Client: What is the target, and where does the binder sit on it?

Consultant: It is a C40 family peptidase from Paenibacillus, possibly just one domain. The site spans a helix, several strands and their neighbouring loops. All structures and binding effects here are computational predictions, with no experimental measurements behind them.

Client: The target sequence is: MWLQSFQHQTFDCSDFVRQAFKDGAELILPGNSRTQATYVKKNGKTSTDWRDLKPGDIMFFMSYKGSKRANYSGIDKSAARISHNGIYLGNGKILHTYSEKSGGVRIDNIEDKHWEYRFVFGGSVL

Our first template, a 64-residue minibinder, is: DESERRKRILALIELIGTFFENASGDPGGKEVAIEALSALLEIVRDDPELRRPVQKLRRRIRRR

Modelled complex:
């Protein structure tokens, strides 16, 4: 039961996304953030601009390298390794599980935060 | 496509409802669910078919 794991130990971000789409859309996604990213690219409805995304799209992020935009200067995001994902709610907000320290599911704003600088691409599987 | 948008939003409503049912008794889970529904409400406020289910679920969660 993924919510029981949420209460007693941290769910992986991709486990949350996988469970959400299984429960909410009867869609089975692969088991980790990298394979989910490959799956979404195969679907063909993606964007590298998070402002193009729609509610329910899956967002994919590279690893944290600092809180400032300059920390990501010179990085080729098309080659970046995916390390995190979540569900876009719209209006610049993401629903996700963020590390074991966060203790579970949370909502974060994307704009002018490290989430914006780490954003690689997102897209629809529906 | 409007049909795909409605389908995605209904799935998000279902996900949030399921999350709250399974996190009953956890104040953090209730707070996140209300916050997620409030964010969705801003997006669907001009669409009664989507607005009403969001409002109904948010009221139900607040009462618990």
């Amino acid at each position: 039961m993924w919510l029981q794991s949420f209460q007693h130990q941290t769910f992986d971000c991709s486990d949350f996304v996988r469970q959400a789409f299984k429960d909410g859309a009867e869609l089975i996604l692969p088991g980790n953030s990298r394979t989910q990213a490959t799956y979404v690219k195969k679907n063909g409805k993606t964007s590298t601009d998070w402002r193009d995304l729609k509610p329910g799209d899956i967002m994919f992020f590279m690893s944290y390298k600092g809180s400032k935009r300059a920390n990501y200067s010179g990085i080729d995001k098309s080659a970046a390794r995916i390390s995190h994902n979540g569900i876009y709610l719209g209006n610049g907000k993401i629903l996700h599980t963020y590390s074991e320290k966060s203790g579970g599911v949370r909502i974060d704003n994307i704009e002018d935060k490290h989430w914006e600088y780490r954003f690689v691409f997102g897209g629809s599987v529906l | 496509d409007e049909s795909e948008r409605r389908k995605r939003i209904l799935a998000l409503i279902e996900l949030i409802g399921t999350f709250f049912e399974n996190a009953s008794g956890d104040p953090g889970g209730k707070e996140v669910a209300i916050e997620a529904l409030s964010a969705l409400l801003e997006i669907v406020r001009d669409d009664p078919e989507l607005r009403r289910p969001v409002q109904k679920l948010r009221r139900r969660i607040r009462r618990r």

Is Glu14Arg, in the binder's first helix, predicted to give a better binder?

Consultant: Yes, predicted better, so it becomes the template. Glu14 only rests against the target's Gly24. Arginine keeps that contact and donates a hydrogen bond to the glycine's backbone, which may explain the gain, although binder Arg8 loses its bond to target Ser124.

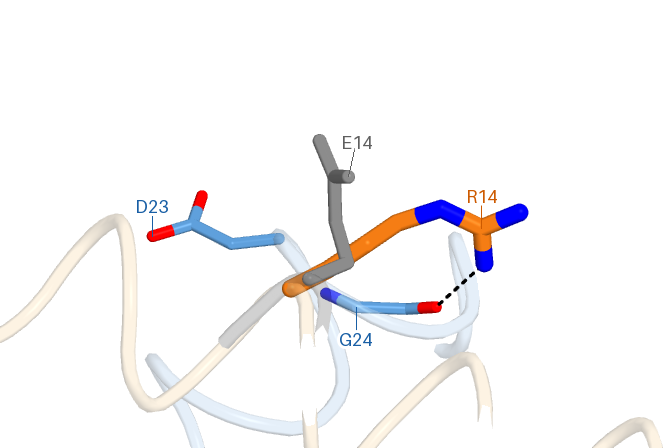
Glu14Arg beside target Asp23 and Gly24, with the old side chain gray, the new one orange and target residues blue. These views use one predicted model apiece and draw its polar contacts as dashes; the text goes by what most predictions agree on, which may be fewer bonds.

Client: Does Arg8Tyr, in the same helix, enhance binding?

Consultant: No, predicted binding falls sharply. Arg8 lies against the target's Lys54, Pro55, Gly56 and Leu126 and hydrogen-bonds to the Pro55 backbone. Tyrosine keeps only Gly56 and Leu126. Arginine's reach and hydrogen bond apparently outweigh the drawback of a positive charge near Lys54.

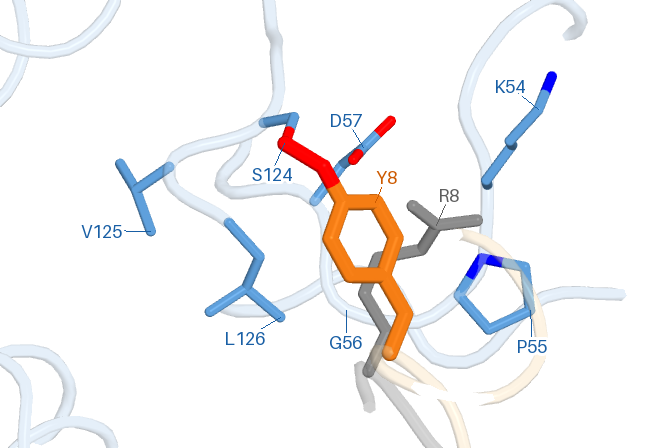
Arg8Tyr with target Lys54, Pro55, Gly56 and Leu126.

Client: Does Arg14His + Ile16Arg show enhanced affinity over the template?

Consultant: No, predicted affinity is greatly diminished. In the template, Arg14 bonds to target Gly24, while Ile16 has no lasting contact with the target. The variant cannot be placed reliably, so there are no new contacts to explain the loss or assign it to either substitution.

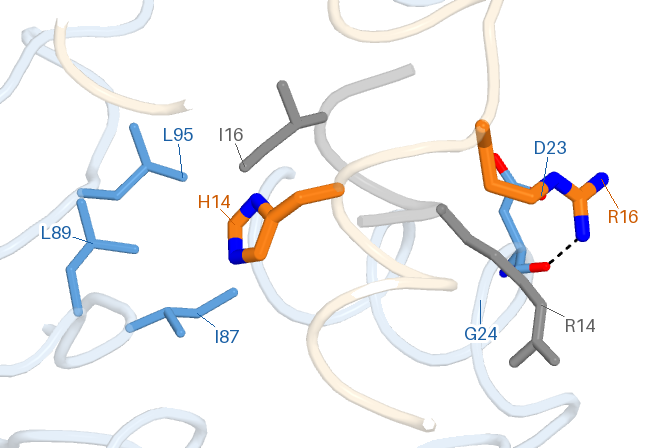
Arg14His + Ile16Arg with target Asp23, Gly24, Ile87, Leu89 and Leu95.

Client: Is Glu35Ala, in the second helix, a better binder?

Consultant: No, predicted comparable, so the template stays. Glu35 leans on the target's Ile107, which alanine hardly reaches. Elsewhere, binder Leu15 and Ile43 pick up target Gly24 and Asn91 respectively, while Arg8 leaves Gly56. The glutamate seems to contribute little.

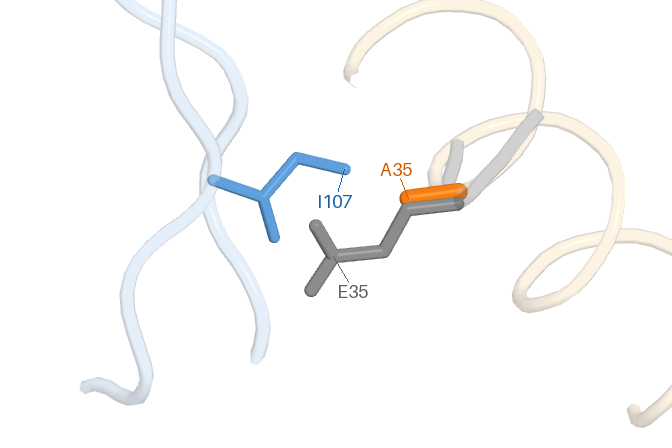
Glu35Ala beside target Ile107.

Client: Does Thr18Tyr + Glu42Asn enhance binding?

Consultant: No, it greatly reduces predicted binding. In the first helix, Thr18 meets target Asp23, and tyrosine extends that contact to Gly24. In the second, position 42 only grazes target Asn91 with either side chain. These contacts do not account for the drop.

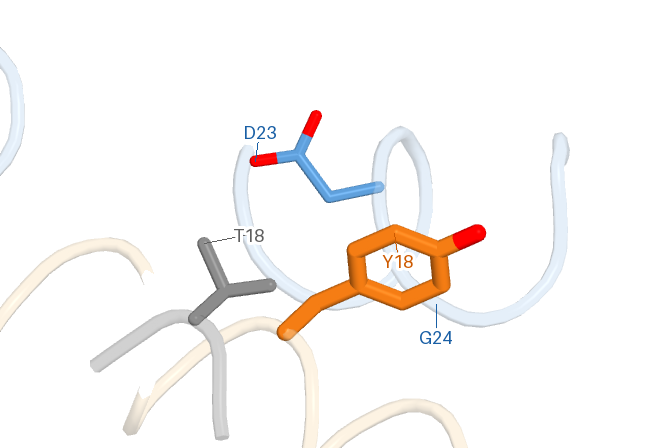
Thr18Tyr, one of the paired substitutions, with target Asp23 and Gly24.

Client: Does Asn22Phe, late in the first helix, improve affinity?

Consultant: No, predicted affinity is diminished. Asn22 brushes the target's Leu3, whereas phenylalanine finds no steady partner. Binder Arg8 gains a salt bridge to target Asp57, but that does not rescue the variant. A hydrophobic ring with nothing to cover may be a liability here.

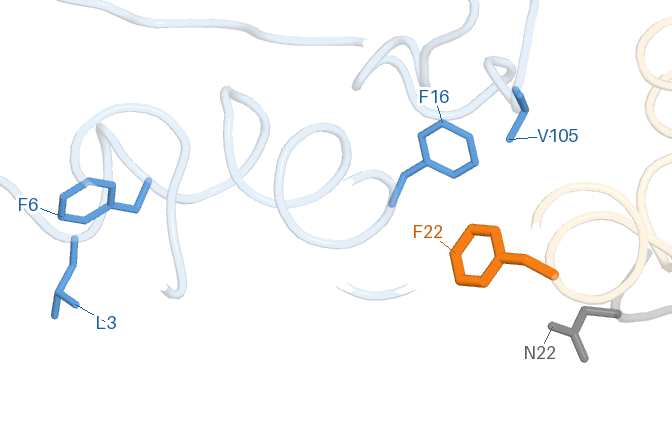
Asn22Phe with target Leu3, Phe6, Phe16 and Val105.

Client: Is Leu15Met + Phe19Trp a better binder?

Consultant: Yes, predicted far better, and it becomes the template. Both positions are in the first helix. Leu15 sits on target Ala20, and the longer, flexible methionine also reaches Phe21. Phe19 sits on target Val105, and the broader tryptophan adds Phe16. Fuller coverage of this hydrophobic surface probably outweighs Arg8's lost packing against target Pro55 and Gly56, though the two substitutions cannot be credited separately.

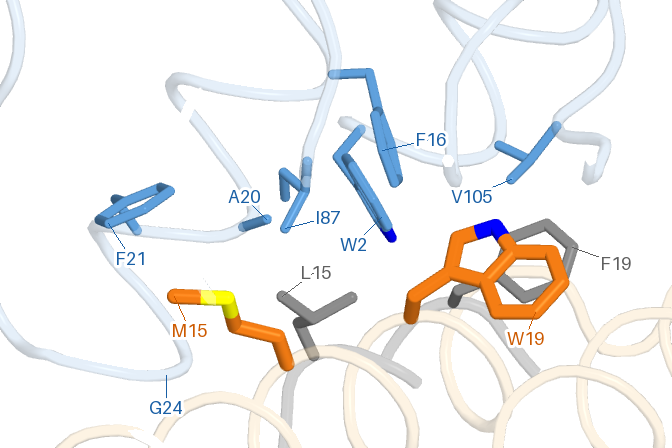
Leu15Met + Phe19Trp with target Phe16, Ala20, Phe21 and Val105.

Client: Does Arg8Ala + Leu12Gln enhance binding?

Consultant: No, predicted binding is much weaker. Alanine gives up Arg8's hydrogen bond to the target's Pro55 backbone and its contact with Lys54, and only skims Pro55 and Leu126. One helical turn along, Leu12 covers target Pro55 and Gly56. Glutamine instead touches Leu89 and bonds to the Tyr88 backbone. That new bond seems poor compensation for loosening the grip around Pro55.

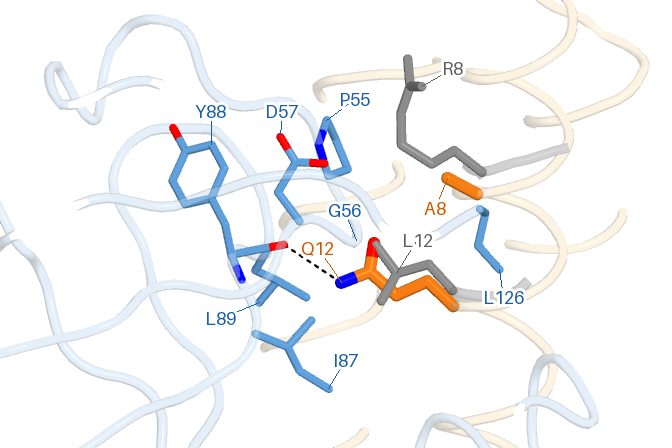
Arg8Ala + Leu12Gln with target Pro55, Gly56, Tyr88, Leu89 and Leu126.

Client: Does Glu35Phe + Ala36Met show enhanced affinity?

Consultant: No, predicted affinity is greatly diminished. In the template, Glu35 rests on target Ile107, and Ala36 just reaches Leu89 and Ile107. The variant has no dependable pose. Two bulky neighbours might crowd this face of the second helix, but that is only a guess.

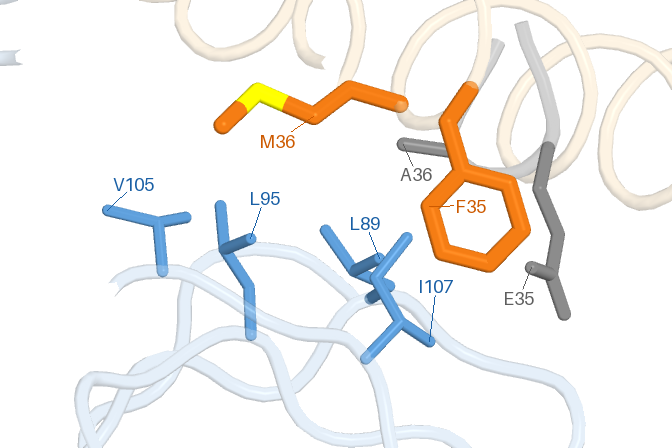
Glu35Phe + Ala36Met with target Leu89, Leu95, Val105 and Ile107.

Client: Is Ala11Phe + Asn22Arg a better binder?

Consultant: Yes, predicted better, and both substitutions enter the template. Ala11, in the first helix, makes only glancing contact with the target. Phenylalanine fills a hydrophobic hollow formed by target Ala20, Phe21, Gly24, Ala25, Gly56, Ile87 and Leu126. Asn22 touches target Trp2 in the outgoing template, whereas arginine lies along Gln19 and forms a salt bridge with Asp23. Either could supply the gain.

The pose also shifts. Binder Arg8 now bonds to target Asp57 and Ser124, Met15 trades target Phe21 for Leu95, and Arg14 loses its backbone hydrogen bond.

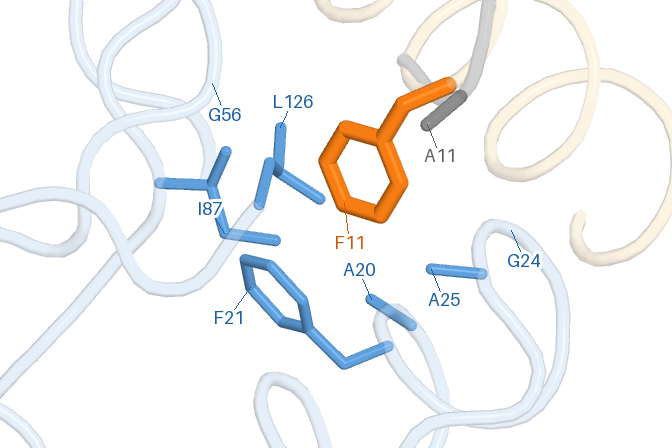
Ala11Phe, one of the paired substitutions, among target Ala20, Phe21, Gly24, Ala25, Gly56, Ile87 and Leu126.

Client: Does Lys7Arg + Arg8Phe enhance binding?

Consultant: No, it sharply reduces predicted binding. Lys7 rests on target Leu126, a contact arginine does not keep. Phe8 cannot make Arg8's bonds to target Pro55, Asp57 and Ser124. As the pose shifts, it enters the hollow and binder Phe11 loses part of its packing there. Binder Arg5 takes over the bonds to Pro55 and Asp57, but competition between the two rings may cost more than that recovers.

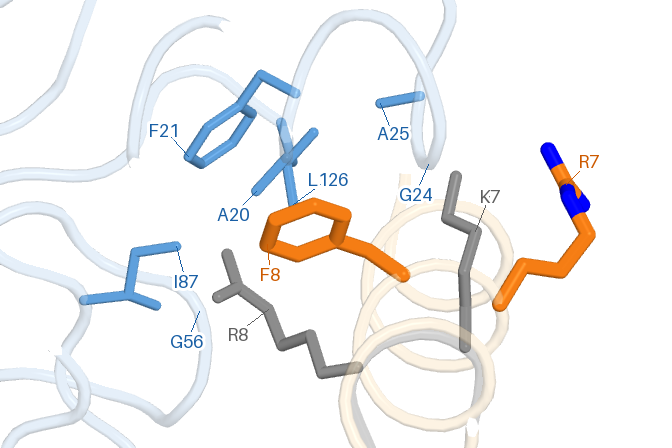
Lys7Arg + Arg8Phe with target Ala20, Phe21, Ile87 and Leu126, showing the old binder laid onto the new pose.

Client: Does Ala39Ile, in the second helix, raise affinity?

Consultant: No, predicted affinity is comparable, and we keep the template. Ala39 scarcely meets target Lys93, while isoleucine sits against Leu89, Lys93 and Ile107. Binder Arg14 also regains its bond to target Gly24, while Asp26 loses packing against Gln7. There is evidently room for a branched side chain, but the added contact brings no clear benefit.

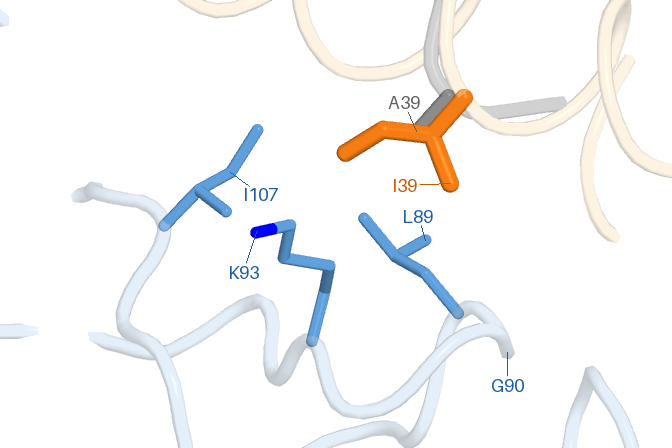
Ala39Ile with target Leu89, Gly90, Lys93 and Ile107.

Client: Is Ser24Asn + Arg51Ser a better binder?

Consultant: No, predicted comparable, so neither is kept. Position 24 is in the loop after the first helix, and 51 is in the third helix. Neither engages the target steadily before or after, which probably explains the tolerance.

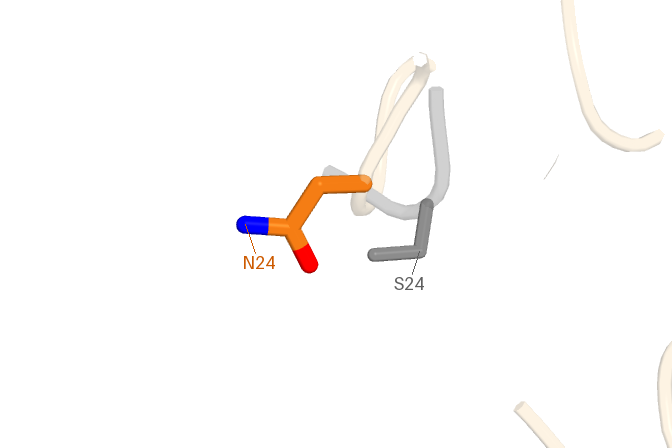
Ser24Asn, one of the paired substitutions, with no target residue close enough to draw.

Client: Does Glu42Asp + Ile43Val enhance binding?

Consultant: No, predicted binding is essentially unaltered, and the template stands. Both second-helix side chains get shorter. Aspartate turns Glu42's faint contact with target Asn91 into a hydrogen bond. Valine keeps Ile43's contact with target Gly90 but loses Pro55. The gain and loss may cancel, or both may be minor.

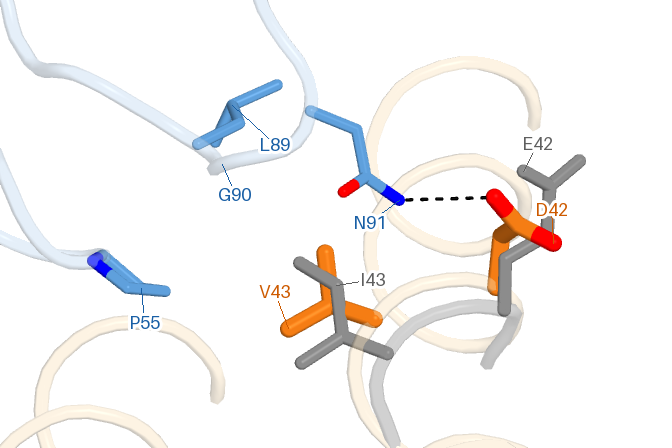
Glu42Asp + Ile43Val with target Pro55, Gly90 and Asn91.

Client: Does Gly25Arg show enhanced affinity?

Consultant: No, comparable in the predictions, so it is not adopted. Neither residue at this loop position holds on to the target, so the added charge appears to have no partner.

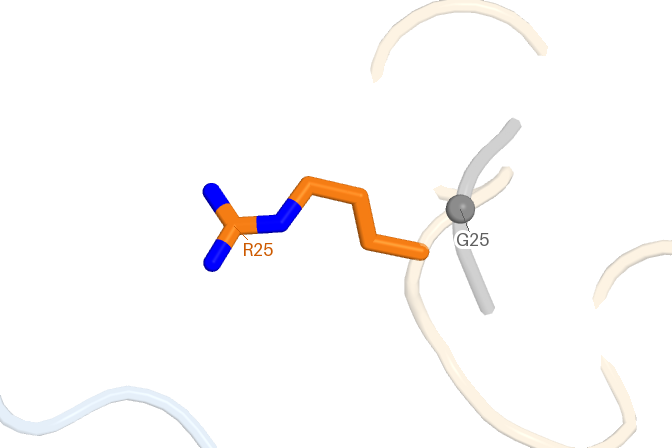
Gly25Arg, with no target residue close enough to draw.

Client: Is Asp1Ser + Thr18Ala a better binder?

Consultant: No, predicted about the same, leaving the template unchanged. The binder's first residue has no stable target contact either way. Alanine at 18 still touches target Asp23, suggesting that threonine's hydroxyl is dispensable.

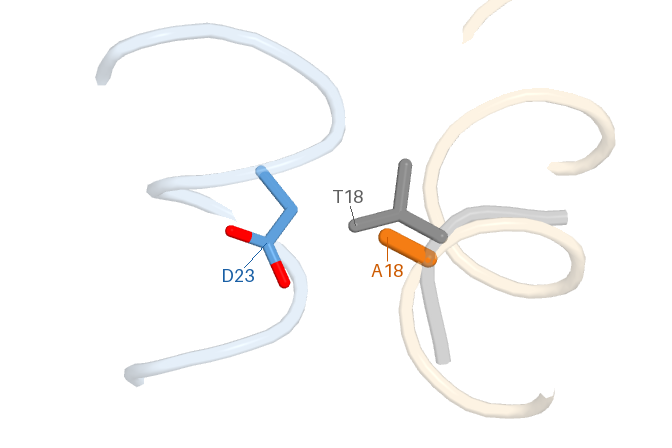
Thr18Ala, one of the paired substitutions, beside target Asp23.

Client: Does Arg22Pro + Glu35Arg enhance binding?

Consultant: No, it reduces predicted binding. Proline loses Arg22's contact with target Gln19 and its salt bridge to Asp23, and may disturb the helix because it lacks a backbone NH. Arg35 rests on target Ile107 as glutamate does. Position 22 is the likelier cause, though the pairing leaves that unproven.

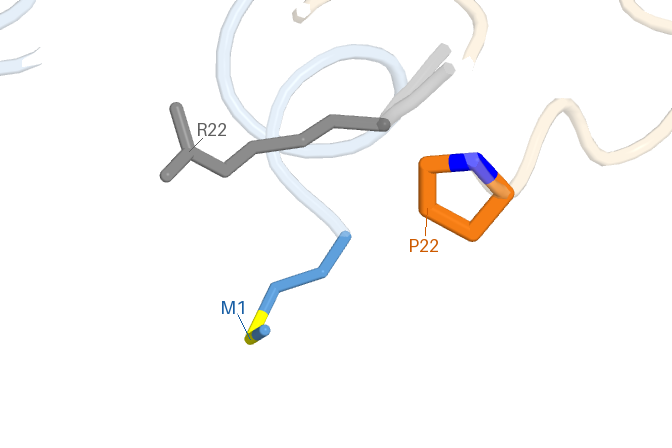
Arg22Pro, one of the paired substitutions, near target Met1, with the old binder laid onto the new pose.

Client: Which design comes out best overall?

Consultant: The template carrying Ala11Phe + Glu14Arg + Leu15Met + Phe19Trp + Asn22Arg. It is predicted to bind far better than the starting design, with a confidently modelled interface.

Its sequence is: DESERRKRILFLIRMIGTWFERASGDPGGKEVAIEALSALLEIVRDDPELRRPVQKLRRRIRRR

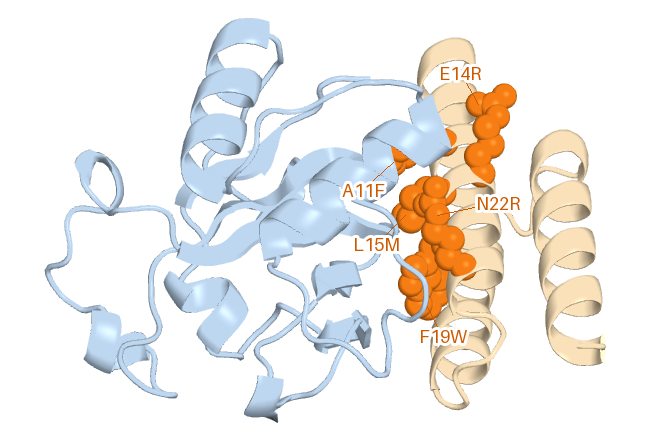
The final complex, with the target pale blue, the binder pale orange and side chains that differ from the start as orange spheres.

Client: What does this target want from a binder?

Consultant: The predictions favor a first helix with large hydrophobic side chains in the middle and an arginine toward each end. Phe11 fills the hollow by target Phe21 and Ile87, Leu12 covers Pro55 and Gly56, Met15 meets Ala20 and Leu95, and Trp19 finally settles against Phe6 and Val105. Arg8 bonds to the target's Pro55 backbone, Asp57 and Ser124, and Arg22 pairs with Asp23. Arginine is also favored over glutamate at 14, although its hydrogen bond comes and goes.

The binder's Asp26 bonds to the backbone of target Gln7 and His8, while Val32, Glu35 and Ile43 give support from the second helix. No substitution in that helix, or away from the interface, brings a predicted gain.

The predictions argue against replacing Arg8, since every variant that does so fares much worse, and against phenylalanine at 22. From paired substitutions, they more tentatively discourage glutamine at 12, tyrosine at 18, proline at 22, bulk at both 35 and 36, and histidine at 14 with arginine at 16.